# Side-chain swaps in a nanobody against Polyubiquitin-like

The target is Polyubiquitin-like, from Gnathostomata.

Target sequence: MGKIFQVIIYGLRDEKIIIDLGSTEEEMNNTTVLELKTKIVLRLPGNSDSPEDLRLIFANKELKDSAKLSDYQIKDNSVILMILRLPGKN

Starting nanobody, numbered sequentially rather than by an antibody scheme: QLQLVESGGGLVQAGGSMRLSCAASGSISDYVMGWHRQAPGKQRELVAAISEEDTDYDDSVKGRFTISRDNTKNTVYLQMNSLKVEDTAVYYCARHYNTPTGYRTYWGQGTQVTVSS

Here is the predicted structure of the unmutated complex.
Amino acid sequence: MGKIFQVIIYGLRDEKIIIDLGSTEEEMNNTTVLELKTKIVLRLPGNSDSPEDLRLIFANKELKDSAKLSDYQIKDNSVILMILRLPGKN
Amino acid sequence: QLQLVESGGGLVQAGGSMRLSCAASGSISDYVMGWHRQAPGKQRELVAAISEEDTDYDDSVKGRFTISRDNTKNTVYLQMNSLKVEDTAVYYCARHYNTPTGYRTYWGQGTQVTVSS
């Protein structure tokens, strides 16, 4: 199937980012939280933050970097909250 | 409909302290709660956030401000110490709600904090 699997990321100021996670459910399920954070940081305008400065919350649980998205039952079009702390911002 | 009501703002001299409260009309225990502020002519900025397991602060307030919550009272607090003129703003409480398929932010009406030199 030619479907693109994705998640929707919201920031605390209502920022919205859609992240493509591959063309199969297996690719999405095996994506780690750290890999997802890396993809998000690349989409953030004007930021040079590392993925480790980004916290992700799904269903009110903070996602651990080493876990897979499927460990939290994240599916296609799941909505994830991000908290971005910008080092050096005054 | 959820309501967030901020209180505790007012006029304070620089170096002083102030505690803001945000009373929610519903449960806050499963949500990320936040304090944001907006100075005249500036964009609203995140000040502090509290999740079930952790807190986060903007660098400009770290060490001076403390966010806390009392889930039994559905209330979020912002303790502000060592206040500076630059902290003058309208302070907004927010409840950041996400489900597996949706996201919504609920905002309070705001409370004015004015720090005089």
């Amino acid at each position: 199937m030619g479907k693109i699997f994705q998640v929707i990321i919201y920031g605390l100021r209502d920022e919205k980012i859609i992240i493509d996670l591959g063309s199969t459910e297996e690719e999405m399920n095996n994506t780690t939280v750290l890999e997802l954070k890396t993809k998000i940081v690349l989409r953030l305008p004007g930021n040079s933050d590392s993925p480790e400065d980004l916290r992700l919350i799904f269903a009110n649980k903070e996602l651990k970097d080493s876990a897979k998205l499927s460990d939290y039952q994240i599916k296609d079009n799941s909505v994830i909250l991000m908290i971005l702390r910008l080092p050096g911002k005054n | 409909q959820l309501q967030l009501v901020e209180s505790g703002g007012g006029l304070v001299q620089a170096g002083g302290s102030m505690r803001l409260s945000c009373a929610a009309s519903g449960s806050i225990s499963d949500y990320v709660m936040g304090w944001h502020r907006q100075a005249p002519g500036k964009q609203r900025e995140l000040v502090a956030a509290i999740s079930e397991e952790d807190t986060d602060y903007d660098d400009s307030v770290k060490g001076r401000f403390t966010i806390s919550r009392d889930n039994t009272k559905n209330t979020v607090y912002l303790q502000m110490n060592s206040l500076k003129v630059e902290d003058t703003a309208v302070y907004y409480c927010a409840r950041h709600y996400n489900t597996p398929t949706g996201y919504r932010t609920y905002w309070g009406q705001g409370t004015q904090v004015t720090v005089s030199s």

Every structure and outcome here is computed, and no binding has been measured.

## N98V

Q: What would you expect if N98V were applied to the binder's CDR3?

A: Expect stronger binding, probably. N98 hydrogen-bonds to the backbone of target V79, whereas valine nestles against target I57, V79, I80 and L81. These strand residues are hydrophobic, so covering them is plausibly worth more than the polar bond. This candidate becomes the incumbent, the design on which further swaps are made.

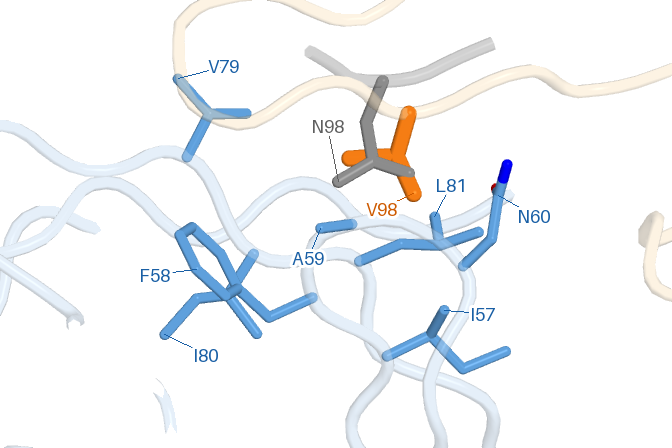
N98V beside target I57, V79, I80 and L81, with the old side chain gray, the new one orange and target residues blue. The close-ups each come from a single predicted structure, whose polar contacts are dashed; the description keeps to bonds found in a majority of the models.

## Y97D

Q: Is Y97D, next door in CDR3, likely to strengthen binding?

A: Yes, that is the prediction. Tyrosine rests against target N60, while aspartate finds no lasting partner on the target, so the contacts do not explain the gain. Y97D joins the incumbent.

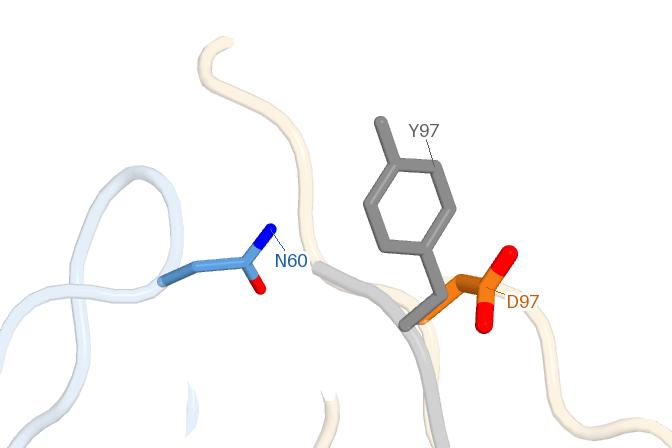
Y97D near target N60.

## D56S

Q: Is the CDR2 variant D56S a weaker or stronger partner for the target?

A: Neither, as modelled. D56 forms a salt bridge with target R55 and leans on I83, while serine only grazes these and target L84, R85 and L86. The aspartate's contacts seem dispensable, but the swap is not kept.

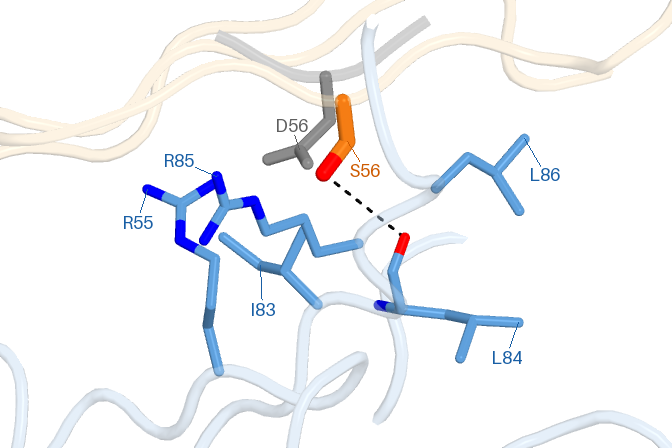
D56S with target R55, I83, L84, R85 and L86.

## Y57F

Q: Can you predict the consequence of Y57F, in CDR2, for target engagement?

A: Expect no real change. Either ring merely brushes target L86, which suggests that the tyrosine hydroxyl contributes little. The incumbent stands.

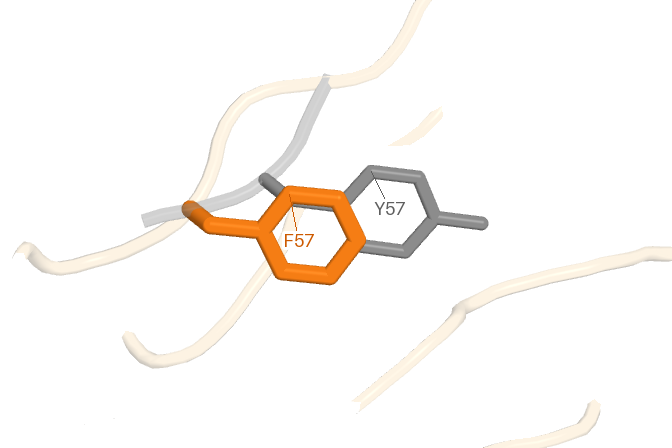
Y57F, with no target residue close enough to draw.

## H96F/T101F

Q: How does H96F/T101F, in CDR3, alter the interaction with the target?

A: The predicted interaction is greatly diminished. F96 lies against target L12 as histidine does, and F101 loses threonine's faint touch on target V79. Nearby, binder V98 parts from target V79 and I80, and binder P100 loses its backbone hydrogen bond to V79.

The bulky rings may push CDR3 out of place, and new contacts elsewhere evidently do not compensate. Neither swap can be blamed alone, and both are dropped.

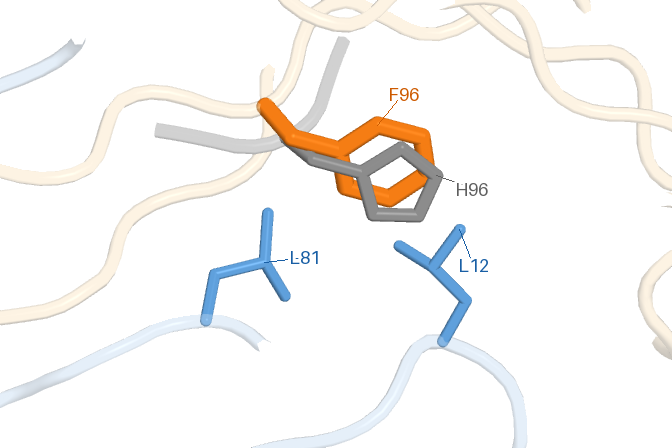
H96F beside target L12 and L81.

## Y31N/V98Q

Q: What would you expect from Y31N/V98Q, which changes CDR1 and CDR3?

A: Expect weaker binding. N31 loses tyrosine's light contact with target N60. Q98 hydrogen-bonds to the backbone of target I57 and V79 but gives up valine's hydrophobic contacts. This fits the earlier preference for valine over an amide at 98, though Y31N may share the blame. The incumbent stays.

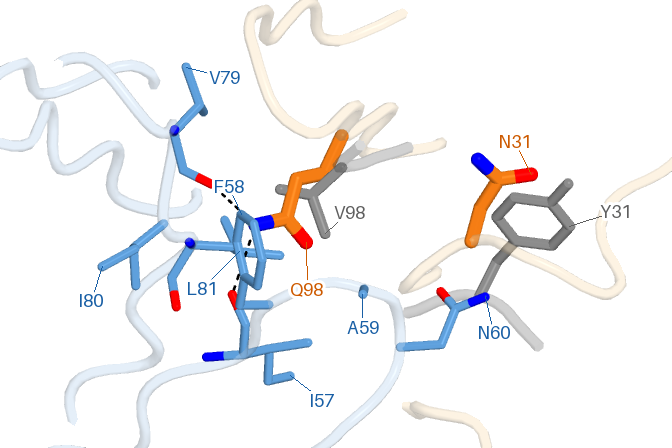
Y31N/V98Q with target I57, N60, V79, I80 and L81.

## S51Y/Y57E

Q: Is S51Y/Y57E, in CDR2, likely to strengthen binding?

A: Yes, stronger binding is predicted. S51 hydrogen-bonds to target R55, whereas tyrosine spreads across R55, I57 and I83. E57 loses the slight touch on target L86 and has no steady partner. Salt bridges also appear from binder E52 to target R55 and from binder D58 to target R13.

A ring covering hydrophobic surface could explain the gain, as could extra negative charge near an arginine-rich site. The swaps are not separated, and both enter the incumbent.

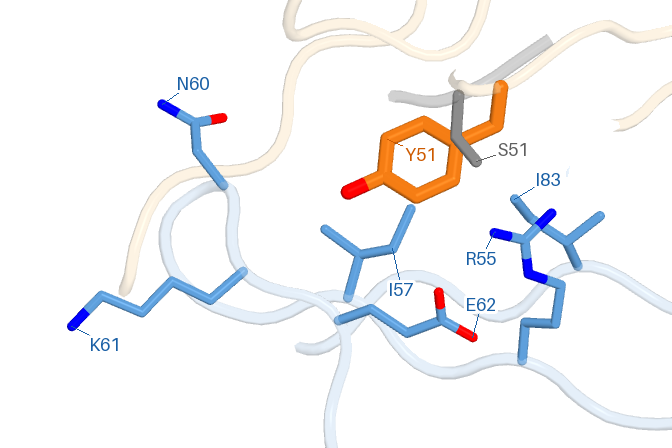
S51Y among target R55, I57, N60, E62 and I83.

## Y103D

Q: Is the CDR3 variant Y103D a weaker or stronger partner?

A: Weaker, by prediction. Tyrosine lies against target Y10 and L81, while aspartate reaches only Y10. Binder P100 also loses its contact with target F58 and its backbone bond to V79. A small charged group is probably a poor substitute for a broad ring on this surface. The incumbent keeps Y103.

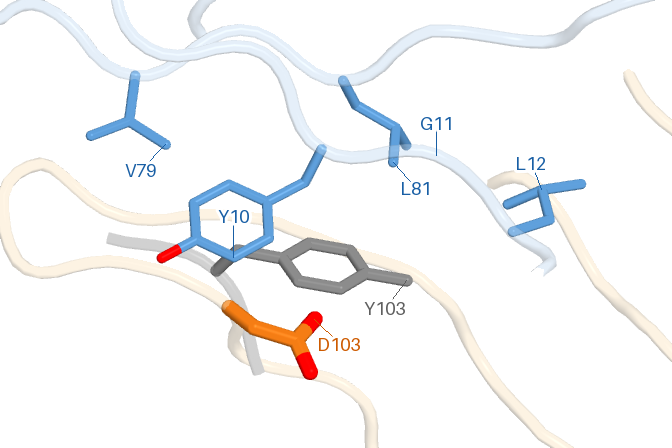
Y103D with target Y10, L12, V79 and L81.

## D30S

Q: What do you predict D30S, in CDR1, does to target engagement?

A: Expect little or no change. Both side chains only skim target N60. The salt bridge from binder E52 to target R55 disappears at no evident cost, suggesting that it matters little. The incumbent is unchanged.

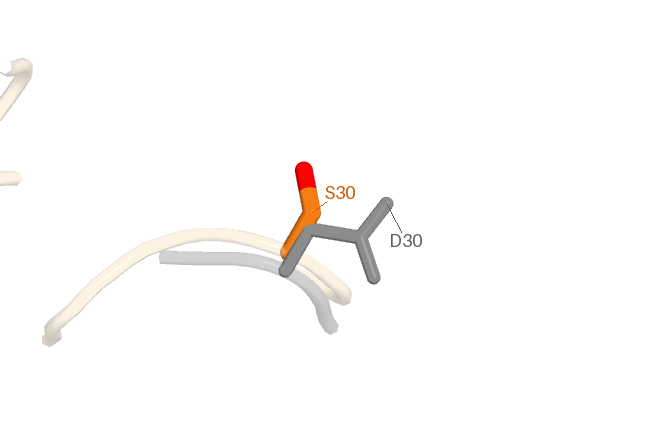
D30S, with no target residue near enough to draw.

## D54Y/Y103N

Q: How does D54Y/Y103N, spanning CDR2 and CDR3, alter the interaction?

A: The computed interaction is much weaker. Y54 still lies along target R55 but cannot form aspartate's salt bridge. N103 holds target Y10 but lets go of L81, and binder V98 slips off target I80. Losing the ring at 103 probably hurts again, though the share due to D54Y is unknown. Neither swap is kept.

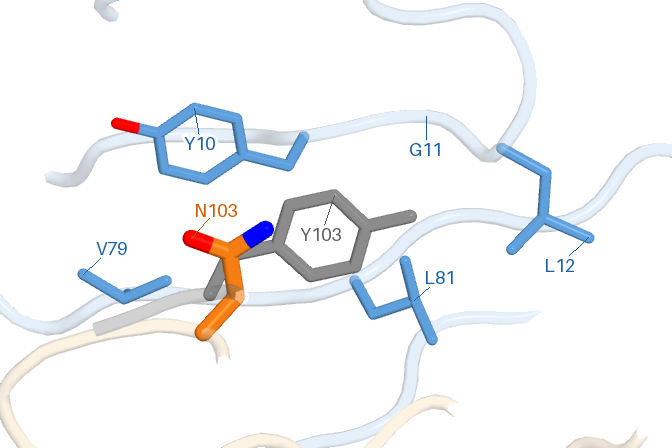
Y103N with target Y10, L12, V79 and L81.

## D54E

Q: What would you expect if D54E were applied to CDR2?

A: Expect roughly unchanged binding. Glutamate stays against target R55, but the salt bridge moves from R55 to target R85. With both arginines in reach, either acid seems to serve. The incumbent retains D54.

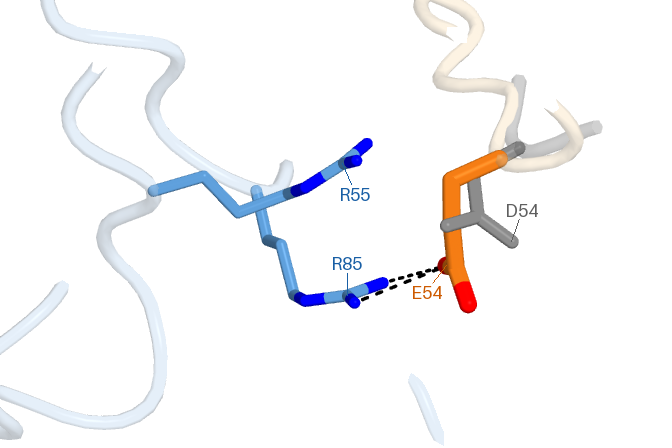
D54E with target R55 and R85.

## V32A/P100G

Q: Is V32A/P100G, in CDR1 and CDR3, likely to strengthen binding?

A: No, it is predicted to weaken it. V32 fits against target L12, L81 and I83, which alanine scarcely reaches. G100 preserves the backbone bond to target V79 but loses proline's contacts with F58 and A59. Both swaps remove nonpolar surface, and glycine may also loosen the loop, so either could be responsible. The candidate is set aside.

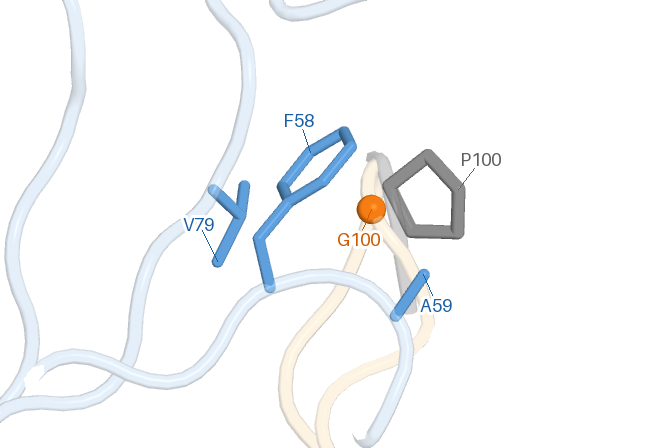
P100G beside target F58, A59 and V79.

## G102A

Q: Is the CDR3 variant G102A a weaker or stronger partner?

A: Stronger, as modelled. Alanine, like glycine, only grazes target V79, while elsewhere binder Y51 gains a hydrogen bond to the backbone of target N60. Local contacts do not explain the gain, although alanine may steady the loop by restricting its backbone. G102A joins the incumbent.

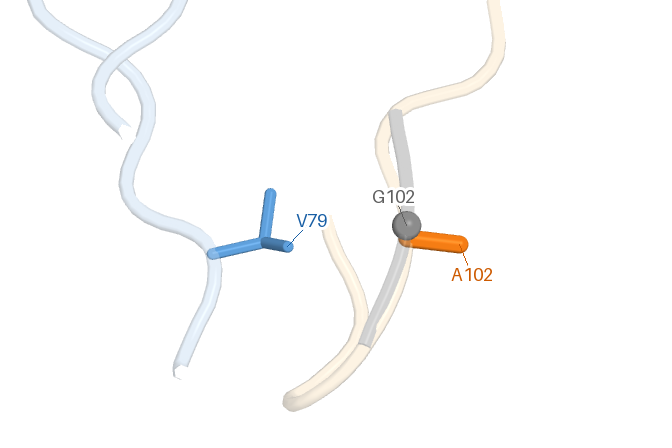
G102A near target V79.

## T101L

Q: Can you predict the consequence of T101L, in CDR3, for engagement?

A: Computed engagement stays about the same. Threonine brushes target V79, and leucine adds only a glancing contact with target N77, so it probably buries little extra surface. The incumbent stands.

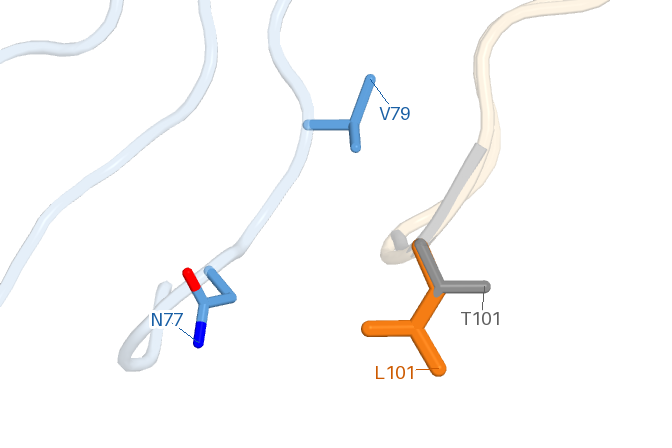
T101L near target N77 and V79.

## T101I

Q: How does T101I alter the interaction?

A: It leaves the predicted interaction essentially unaltered. Isoleucine, like threonine, hardly meets target V79. Binder Y51 loses its bond to the backbone of target N60, which suggests that this bond is not decisive. T101 stays.

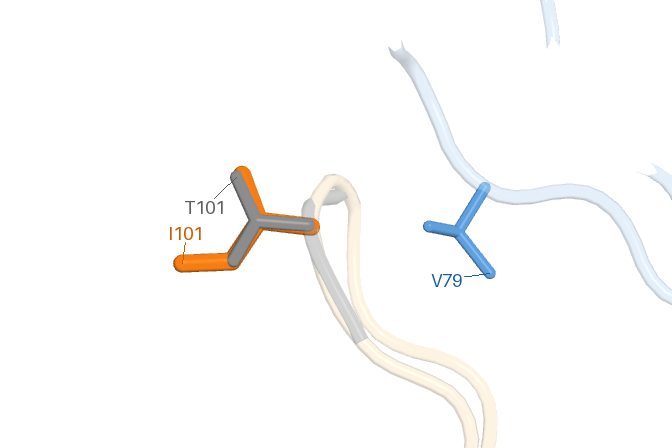
T101I near target V79.

## Y103M

Q: What would you expect from Y103M in CDR3?

A: Expect weaker binding, likely. Methionine preserves contact with target Y10 and L81, but binder V98 loses target I57, binder D54 no longer lies against target R55, and binder Y51 loses its bond to target N60. New salt bridges to target R85 and R13 do not make up the difference. Hydrophobicity alone seems insufficient at 103, where tyrosine's flat ring may help seat the binder. The swap is dropped.

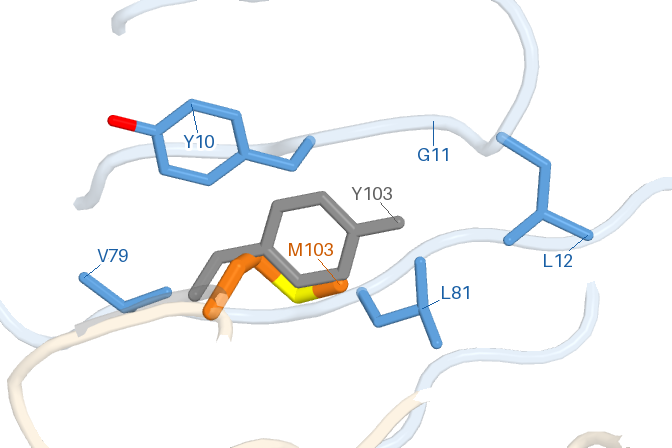
Y103M with target Y10, L12, V79 and L81.

## D30S with A102 in place

Q: Is D30S likely to strengthen binding now that the incumbent carries A102?

A: No, it is again predicted to be neutral. Either residue makes only marginal contact with target N60, as befits a position at the rim. D30 remains.

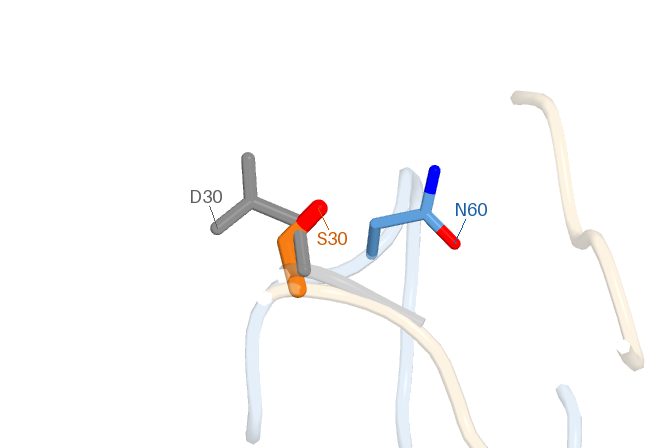
D30S near target N60.

## What the target wants from a binder

The best design carries S51Y/Y57E/Y97D/N98V/G102A. It is predicted to bind far better than the start, and its interface is modelled with confidence.

Final sequence: QLQLVESGGGLVQAGGSMRLSCAASGSISDYVMGWHRQAPGKQRELVAAIYEEDTDEDDSVKGRFTISRDNTKNTVYLQMNSLKVEDTAVYYCARHDVTPTAYRTYWGQGTQVTVSS

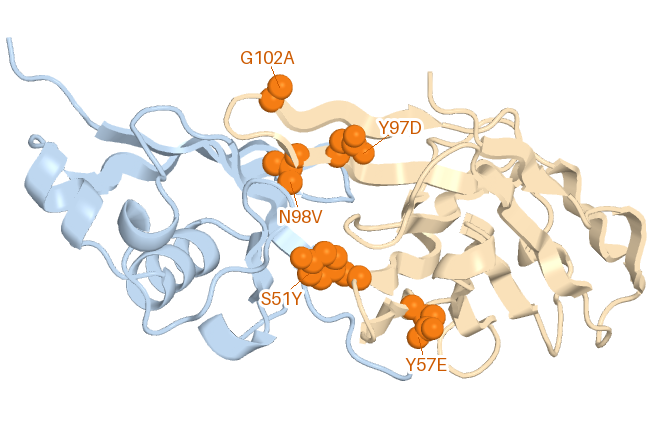
The whole final complex, with the target pale blue, the binder pale orange and side chains that differ from the start as orange spheres.

The predictions favor close nonpolar cover for the target's strands. In the binder, that means valine rather than an amide at 98, against target I57, V79, I80 and L81, and tyrosine at 103, against target Y10 and L81. Binder V32, Y51 and P100 extend the cover to target L12, I83, F58 and A59, although their support comes from paired swaps. Within CDR3, D97 and A102 are also favored, for reasons their contacts leave open.

Around this core, the favored design offers acids to the target's arginines, with binder D54 meeting R55 and binder D58 meeting R13. Glutamate serves equally at 54, and some salt bridges come and go without consequence. Single swaps at binder 30, 56, 57 and 101 make little difference.

The predictions argue against replacing binder Y103, even with methionine, against trimming V32 and P100 together, and against placing phenylalanines at both 96 and 101.